# Designing a nanobody against a Vibrio MarR family regulator

The starting design is a nanobody modelled against a MarR family transcriptional regulator from Vibrio, possibly a single domain of that protein. It rests on the target's strands and neighbouring loops, mainly through CDR2, CDR3 and its framework. All structures and outcomes here are computational predictions, untested by experiment.

Target sequence: MIFDIWGKLNDLERSEKTVLGWLASNASSGSWLCSFKQKQVMEELGYTQATVSRAVTKLRELGYVQGKTRISTLFVDFDRLEALRNDE

Starting nanobody: QVQLQESGGGLVQAGSSLRLACAATGSSSKINTWGWYRQAPGKQRGMVAIIFDDDTAVYADSVKGRFTISRDNAKNTVYLQMNSLKPEDTATYYCHALIYEDDDDYDEPSEYWGQGTQVTVSS

Backbone model:
């Protein structure tokens, strides 16, 4: 979950933070890859496909996630999230 | 039932190169995403490199420019070329594979891990 660093994600809009939180919660603890379908994210978060797609693009541009969405597999950069958590 | 077999680990001096390989065997091995991960004693397992089905690769910052991930689809094998090795690269290296059984976007992929191969870099 990213609730403890929510306020430190100043480069993200609410929908982008929410998508990041979903990806982080659904990432494999061993590989940190999140494999997902956009429809699953849309249904669980109540967002349109366009909103999910733009959020993932922004997260990738900013370096929170890496990879391609063609097969809906992303690497979630937990080291970057932990750096924010420890930036006090 | 896919199985991953790593090879190529060993003890080397700093500045040396090693090439790791990981071969997949099993009934239907349509591997879409390969990865190399490493874990040193007392540390969490970390991503080293990932190669996606379009040959796009991502790397940990600590290995960028020194390590190269590649694959040979005909041999169902992923490689990690490790150049300019440092003592900090000492770890157990794990192969990882992610498989989508069909191009259907609603199926959850299967993850597979190798048993690990030891890489030790002495100063």

Residues are numbered sequentially along each chain, without an antibody numbering scheme, and belong to the binder unless marked as the target's. In CDR2, Ile50 lies against target Phe75, Phe52 covers target Gly67 and Thr73, and Asp54 pairs with target Lys68. In CDR3, Leu98 meets target Leu33, while Glu111 hydrogen-bonds to target Ser28 and Ser31. Each candidate is compared with the parent sequence, the best design up to that point.

## Candidate 1

Scoring T33S, T56L and Y106R suggests better binding. In CDR2, Leu56 lies on target Gly67, whereas threonine met target Lys68; glycine's exposed backbone may suit a nonpolar cover. In CDR3, Arg106 trades tyrosine's packing on target Lys37 for a backbone hydrogen bond. Ser33 in CDR1 still only grazes target Leu33, but Ile50 and Phe52 now reach that leucine, and Asn32 bonds to target Thr73. Asp54's salt bridge and Tyr100's hydrogen bonds disappear. No single substitution can be credited, and all three enter the parent sequence.

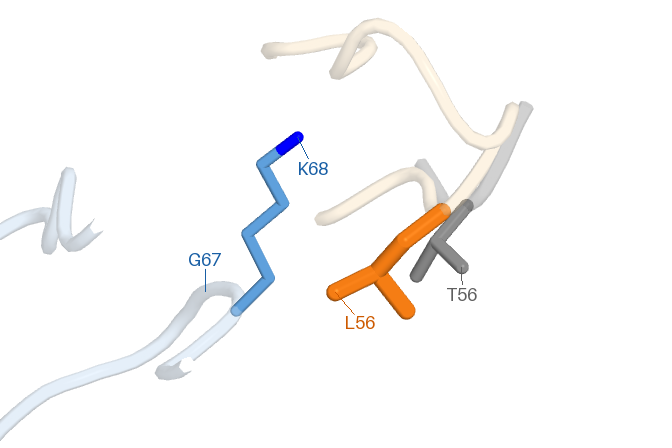
T56L beside target Gly67 and Lys68, with the old side chain gray, the new one orange and target residues blue. The close-ups each come from a single predicted structure, whose polar contacts are dashed; some don't hold up in repeat predictions, and the text doesn't count them.

## Candidate 2

H96N with Y100W, both in CDR3, is predicted to be a neutral change. Asn96 only brushes target Ser31, where histidine packed, and Trp100 loses tyrosine's faint touch on target Ile71. New packing by Tyr37 and Phe52 may compensate. The parent sequence stands.

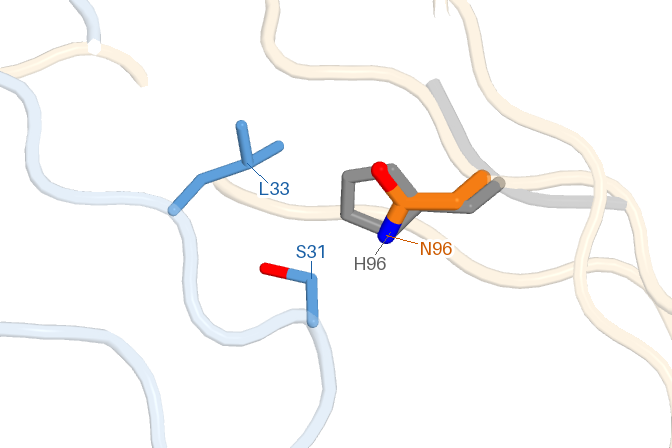
H96N with target Ser31 and Leu33.

## Candidate 3

In brief, the prediction for N32S, I50T and D54L is much worse. No reliable complex emerges. In the parent sequence, Asn32 bonds to target Thr73, Ile50 packs against target Leu33 and Phe75, and Asp54 grazes target Lys68. Smaller, polar threonine plausibly suits that greasy patch poorly, although its effect is not isolated.

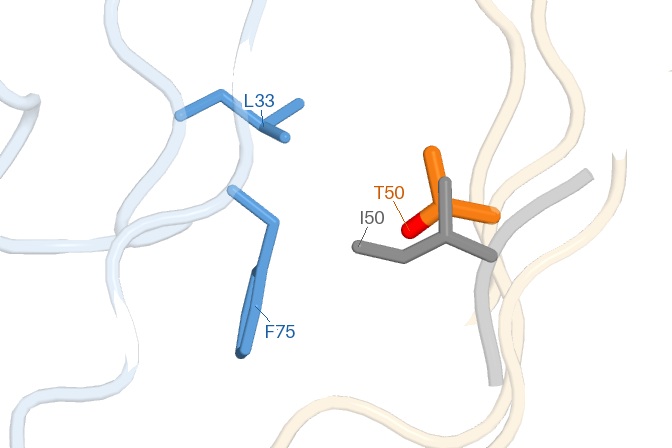
I50T with target Leu33 and Phe75.

## Candidate 4

Modelling L56Y with E111L suggests far poorer binding. The model cannot place this binder with confidence. Tyrosine may be too bulky for Leu56's place over target Gly67, and leucine cannot reproduce Glu111's hydrogen bonds to target Ser28 and Ser31.

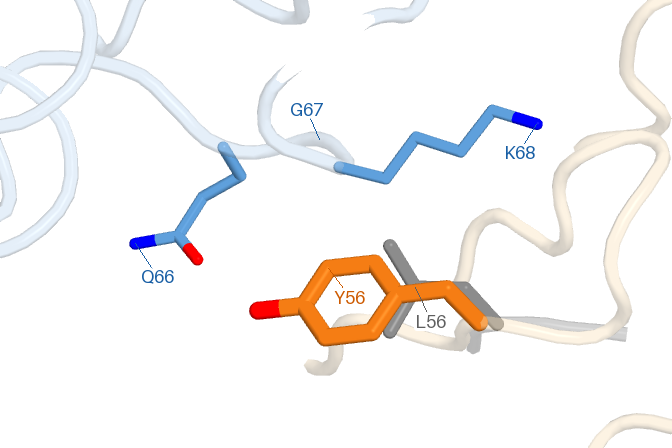
L56Y near target Gln66, Gly67 and Lys68.

## Candidate 5

D105F with E111L probably gives a worse binder, by computation. In CDR3, Phe105 reaches target Ile71 where aspartate had no stable partner, but Leu111 forfeits both serine hydrogen bonds, which may outweigh that gain. Asn32's bond and Ile50's contact with target Leu33 also go. Since a complex persists, E111L alone seems unlikely to explain candidate 4's loss of pose.

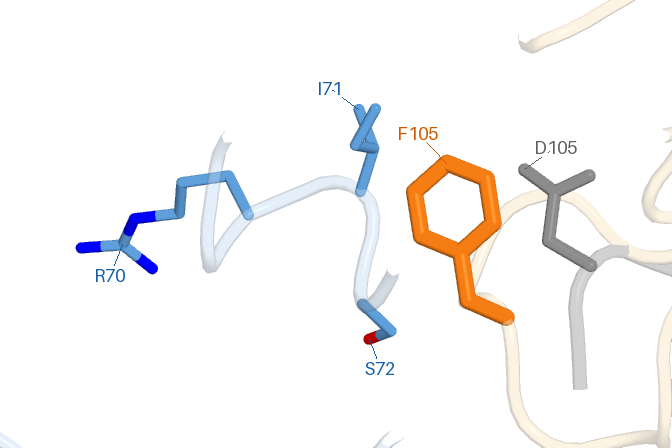
D105F near target Arg70, Ile71 and Ser72.

## Candidate 6

For N32S and S33M in CDR1, the predicted verdict is worse. Ser32 loses asparagine's bond to target Thr73. Met33 extends onto target Leu33 and Thr73, while Phe52 loses both residues and Ile50 loses the leucine. The long methionine may displace its neighbours, at a cost that restored polar contacts from Asp54 and Tyr100 do not repay.

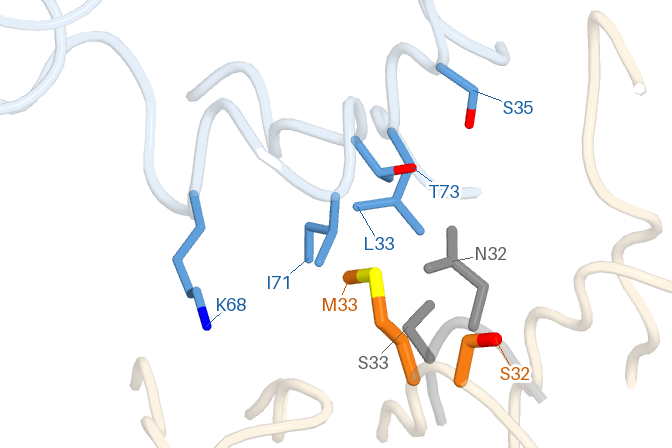
S33M and N32S among target Leu33, Ser35, Lys68, Ile71 and Thr73.

## Candidate 7

Evaluating S29L with E108K suggests better binding. Neither position, in CDR1 and CDR3 respectively, holds a lasting target contact before or after. Elsewhere, Tyr37 gains target Trp32 and Leu56 gains target Lys68. Direct contacts do not explain the benefit, though lysine may alter how the acidic CDR3 sits. Both substitutions join the parent sequence.

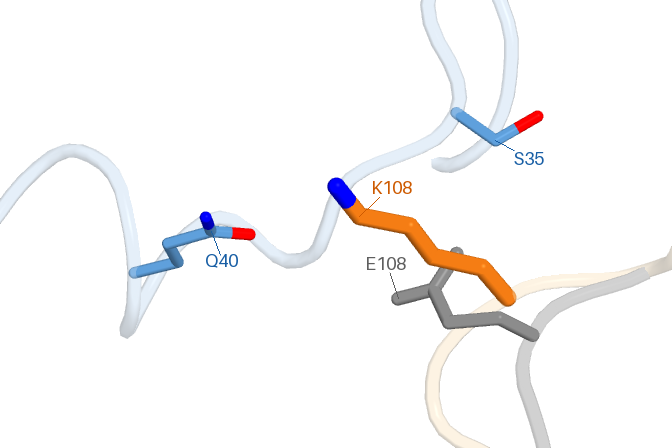
E108K with target Ser35 and Gln40.

## Candidate 8

I50A with L98F is expected to make a much worse binder. No dependable pose is found. Both original residues pack against target Leu33, and Ile50 also covers target Phe75. Alanine may leave a cavity, while phenylalanine may crowd the same patch.

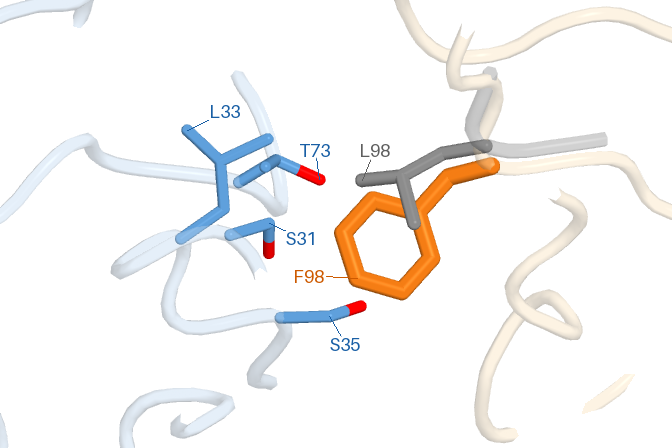
L98F near target Ser31, Leu33, Ser35 and Thr73.

## Candidate 9

In a word, the forecast for L98Q and P109L is neutral. Gln98 preserves leucine's packing on target Leu33 and adds a hydrogen bond to target Ser35, from which Leu109 largely withdraws. Asp107 gains a salt bridge to target Lys37, while the two contacts gained in candidate 7 vanish. The changes appear to balance, and neither is kept.

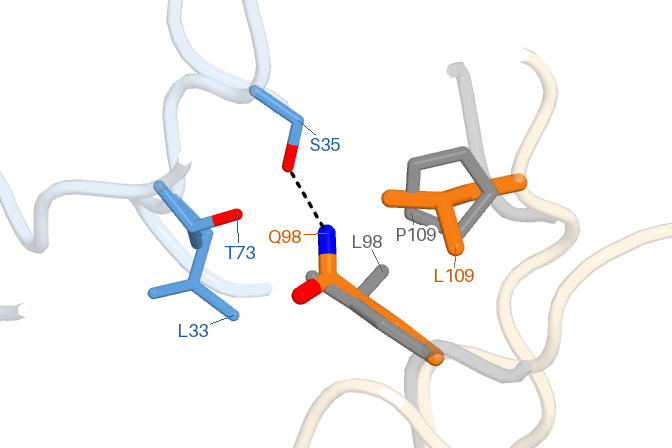
L98Q and P109L with target Leu33, Ser35 and Thr73.

## Candidate 10

Scoring S33I with D53E suggests improved binding. Ile33 packs on target Thr73, whereas serine merely skimmed target Leu33. In CDR2, Glu53 gives up aspartate's salt bridge to target Lys68. CDR3 engages further: Tyr100 bonds to target Thr73, Arg106 meets target Ser72, and Asp107 meets target Phe36. Asn32's bond and some packing by Tyr37 and Phe52 are lost. Compact, branched isoleucine may fit better than methionine did, but the partner substitutions differ. This pair passes into the parent sequence.

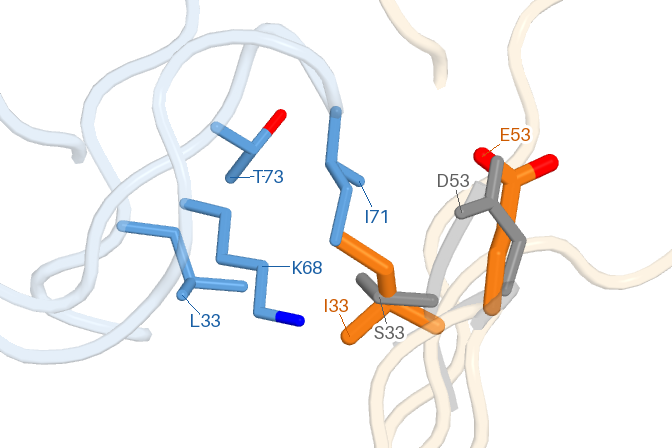
S33I and D53E with target Leu33, Lys68, Ile71 and Thr73.

## Candidate 11

L98F with R106G is predicted to yield a far worse binder. Phe98 keeps target Leu33 and adds target Thr73, but Gly106 abandons target Ser72, and Asp107 leaves target Phe36. Glycine may loosen CDR3, or the aromatic ring may fit badly, as suspected in candidate 8.

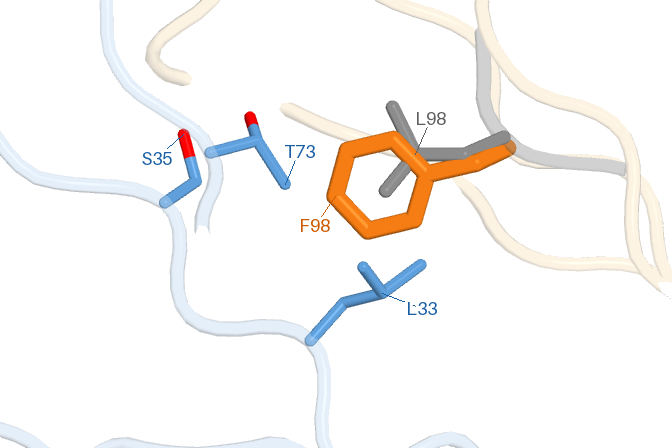
L98F beside target Leu33, Ser35 and Thr73.

## Candidate 12

The computed verdict on Y100K, D105W and R106Q is worse. Lys100 retains the bond to target Thr73 and adds one to target Ser72. However, Trp105 replaces a salt bridge to target Lys37 with packing, Gln106 loses target Ser72, and Asp107 stops packing on target Phe36 and Lys37. The loop's weakened hold around that lysine may be decisive.

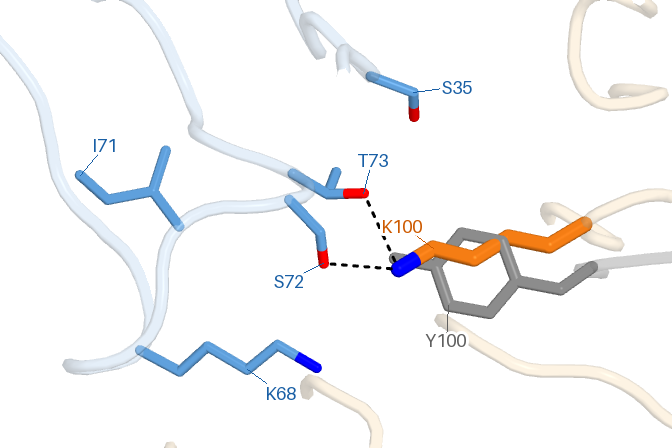
Y100K among target Ser35, Lys68, Ile71, Ser72 and Thr73.

## Candidate 13

Modelling L98T with R106L suggests much poorer binding. Shorter Thr98 scarcely reaches target Leu33, and Leu106 exchanges arginine's packing on target Ser72 for a glancing touch on target Ser35. Both positions seem to need reach, though their contributions cannot be separated.

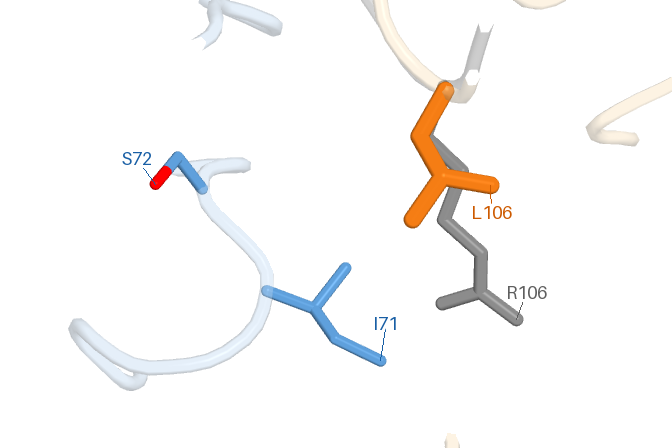
R106L near target Ile71 and Ser72.

## Candidate 14

L98R with D105A is probably a worse binder, according to the model. Like glutamine earlier, Arg98 packs on target Leu33 and bonds to target Ser35. Ala105 loses the salt bridge to target Lys37, and packing by Arg106 and Asp107 lapses. Despite new contacts from Phe52 and Tyr100, removing this charge pair may be the larger effect.

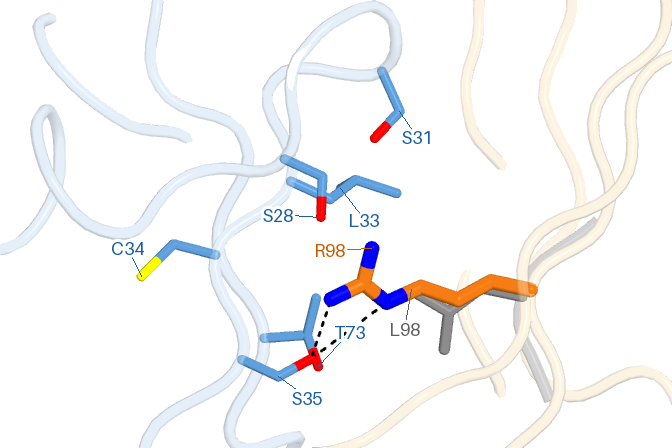
L98R with target Ser28, Ser31, Leu33, Cys34, Ser35 and Thr73.

## Candidate 15

Summed up, the prediction for F52Y and D107K is far worse. Tyr52 keeps target Gly67, trades target Ile71 for Thr73, and bonds to that threonine's backbone. Lys107 loses aspartate's packing on target Phe36 and Lys37, along with the salt bridge. Reversing the charge beside a target lysine is the likelier culprit.

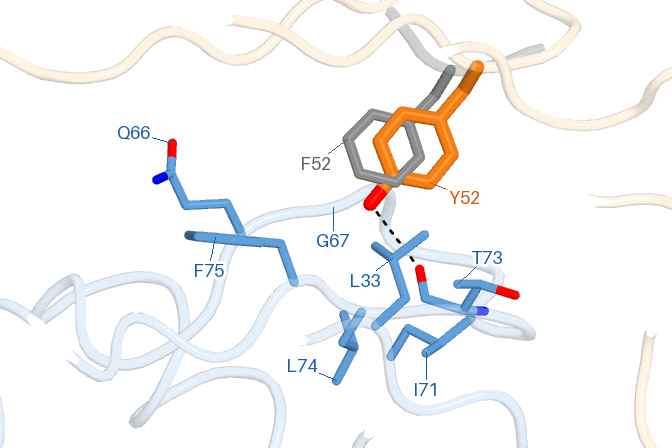
F52Y near target Leu33, Gly67, Ile71, Thr73 and Phe75.

## Candidate 16

Scoring F52G, Y100H and D107Q suggests far weaker binding. His100 preserves the bond to target Thr73, but Gly52 loses target Gly67 and Ile71, and uncharged Gln107 loses target Phe36 and Lys37. Ile50, Asp54 and Leu56 also shed contacts, suggesting that the phenylalanine ring supports CDR2. A new salt bridge from Arg106 to target Glu43 evidently cannot compensate.

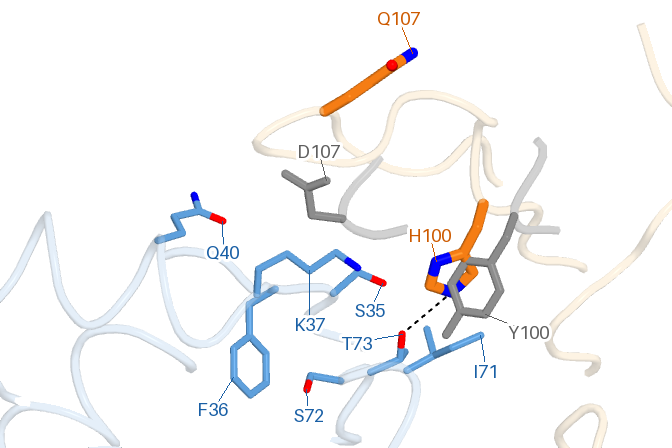
Y100H and D107Q near target Ser35, Phe36, Lys37, Ile71, Ser72 and Thr73.

## The final design

Candidate 10 is the best overall, with a confidently modelled interface and much better predicted binding than the start. It carries S29L, T33I, D53E, T56L, Y106R and E108K.

Final sequence: QVQLQESGGGLVQAGSSLRLACAATGSSLKINIWGWYRQAPGKQRGMVAIIFEDDLAVYADSVKGRFTISRDNAKNTVYLQMNSLKPEDTATYYCHALIYEDDDDRDKPSEYWGQGTQVTVSS

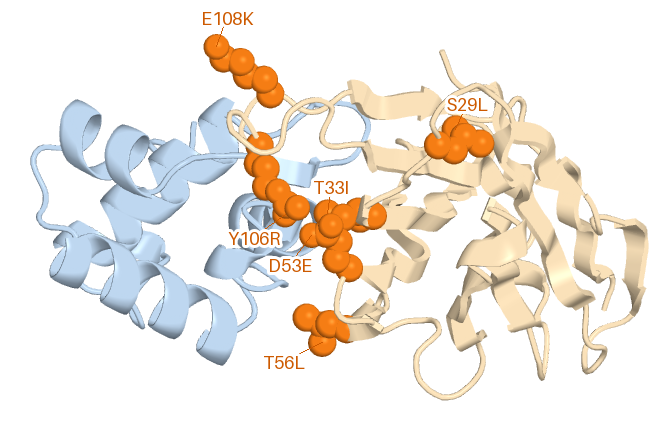
The final complex, with the target pale blue, the binder pale orange and side chains that differ from the start as orange spheres.

## What this target wants

Because substitutions came in groups, these preferences are inferences. The predictions favor nonpolar cover over the target's strands and adjoining loop: Ile50 on target Phe75, Phe52 and Leu56 on target Gly67, and Ile33 on target Thr73. Position 98 appears to need enough reach for target Leu33; leucine serves, and glutamine seems tolerated.

Around this core, they favor Asp105 and Asp107 facing target Lys37, Asp54 facing target Lys68, Arg106 against target Ser72, and Glu111 bonding to target Ser28 and Ser31, beside framework residues Tyr37 and Trp113. They disfavor shrinking positions 50 or 52, placing aromatic rings at 56 or 98, replacing Arg106, and removing the acids at 105, 107 or 111. An added contact rarely appears to repay the loss of these established ones.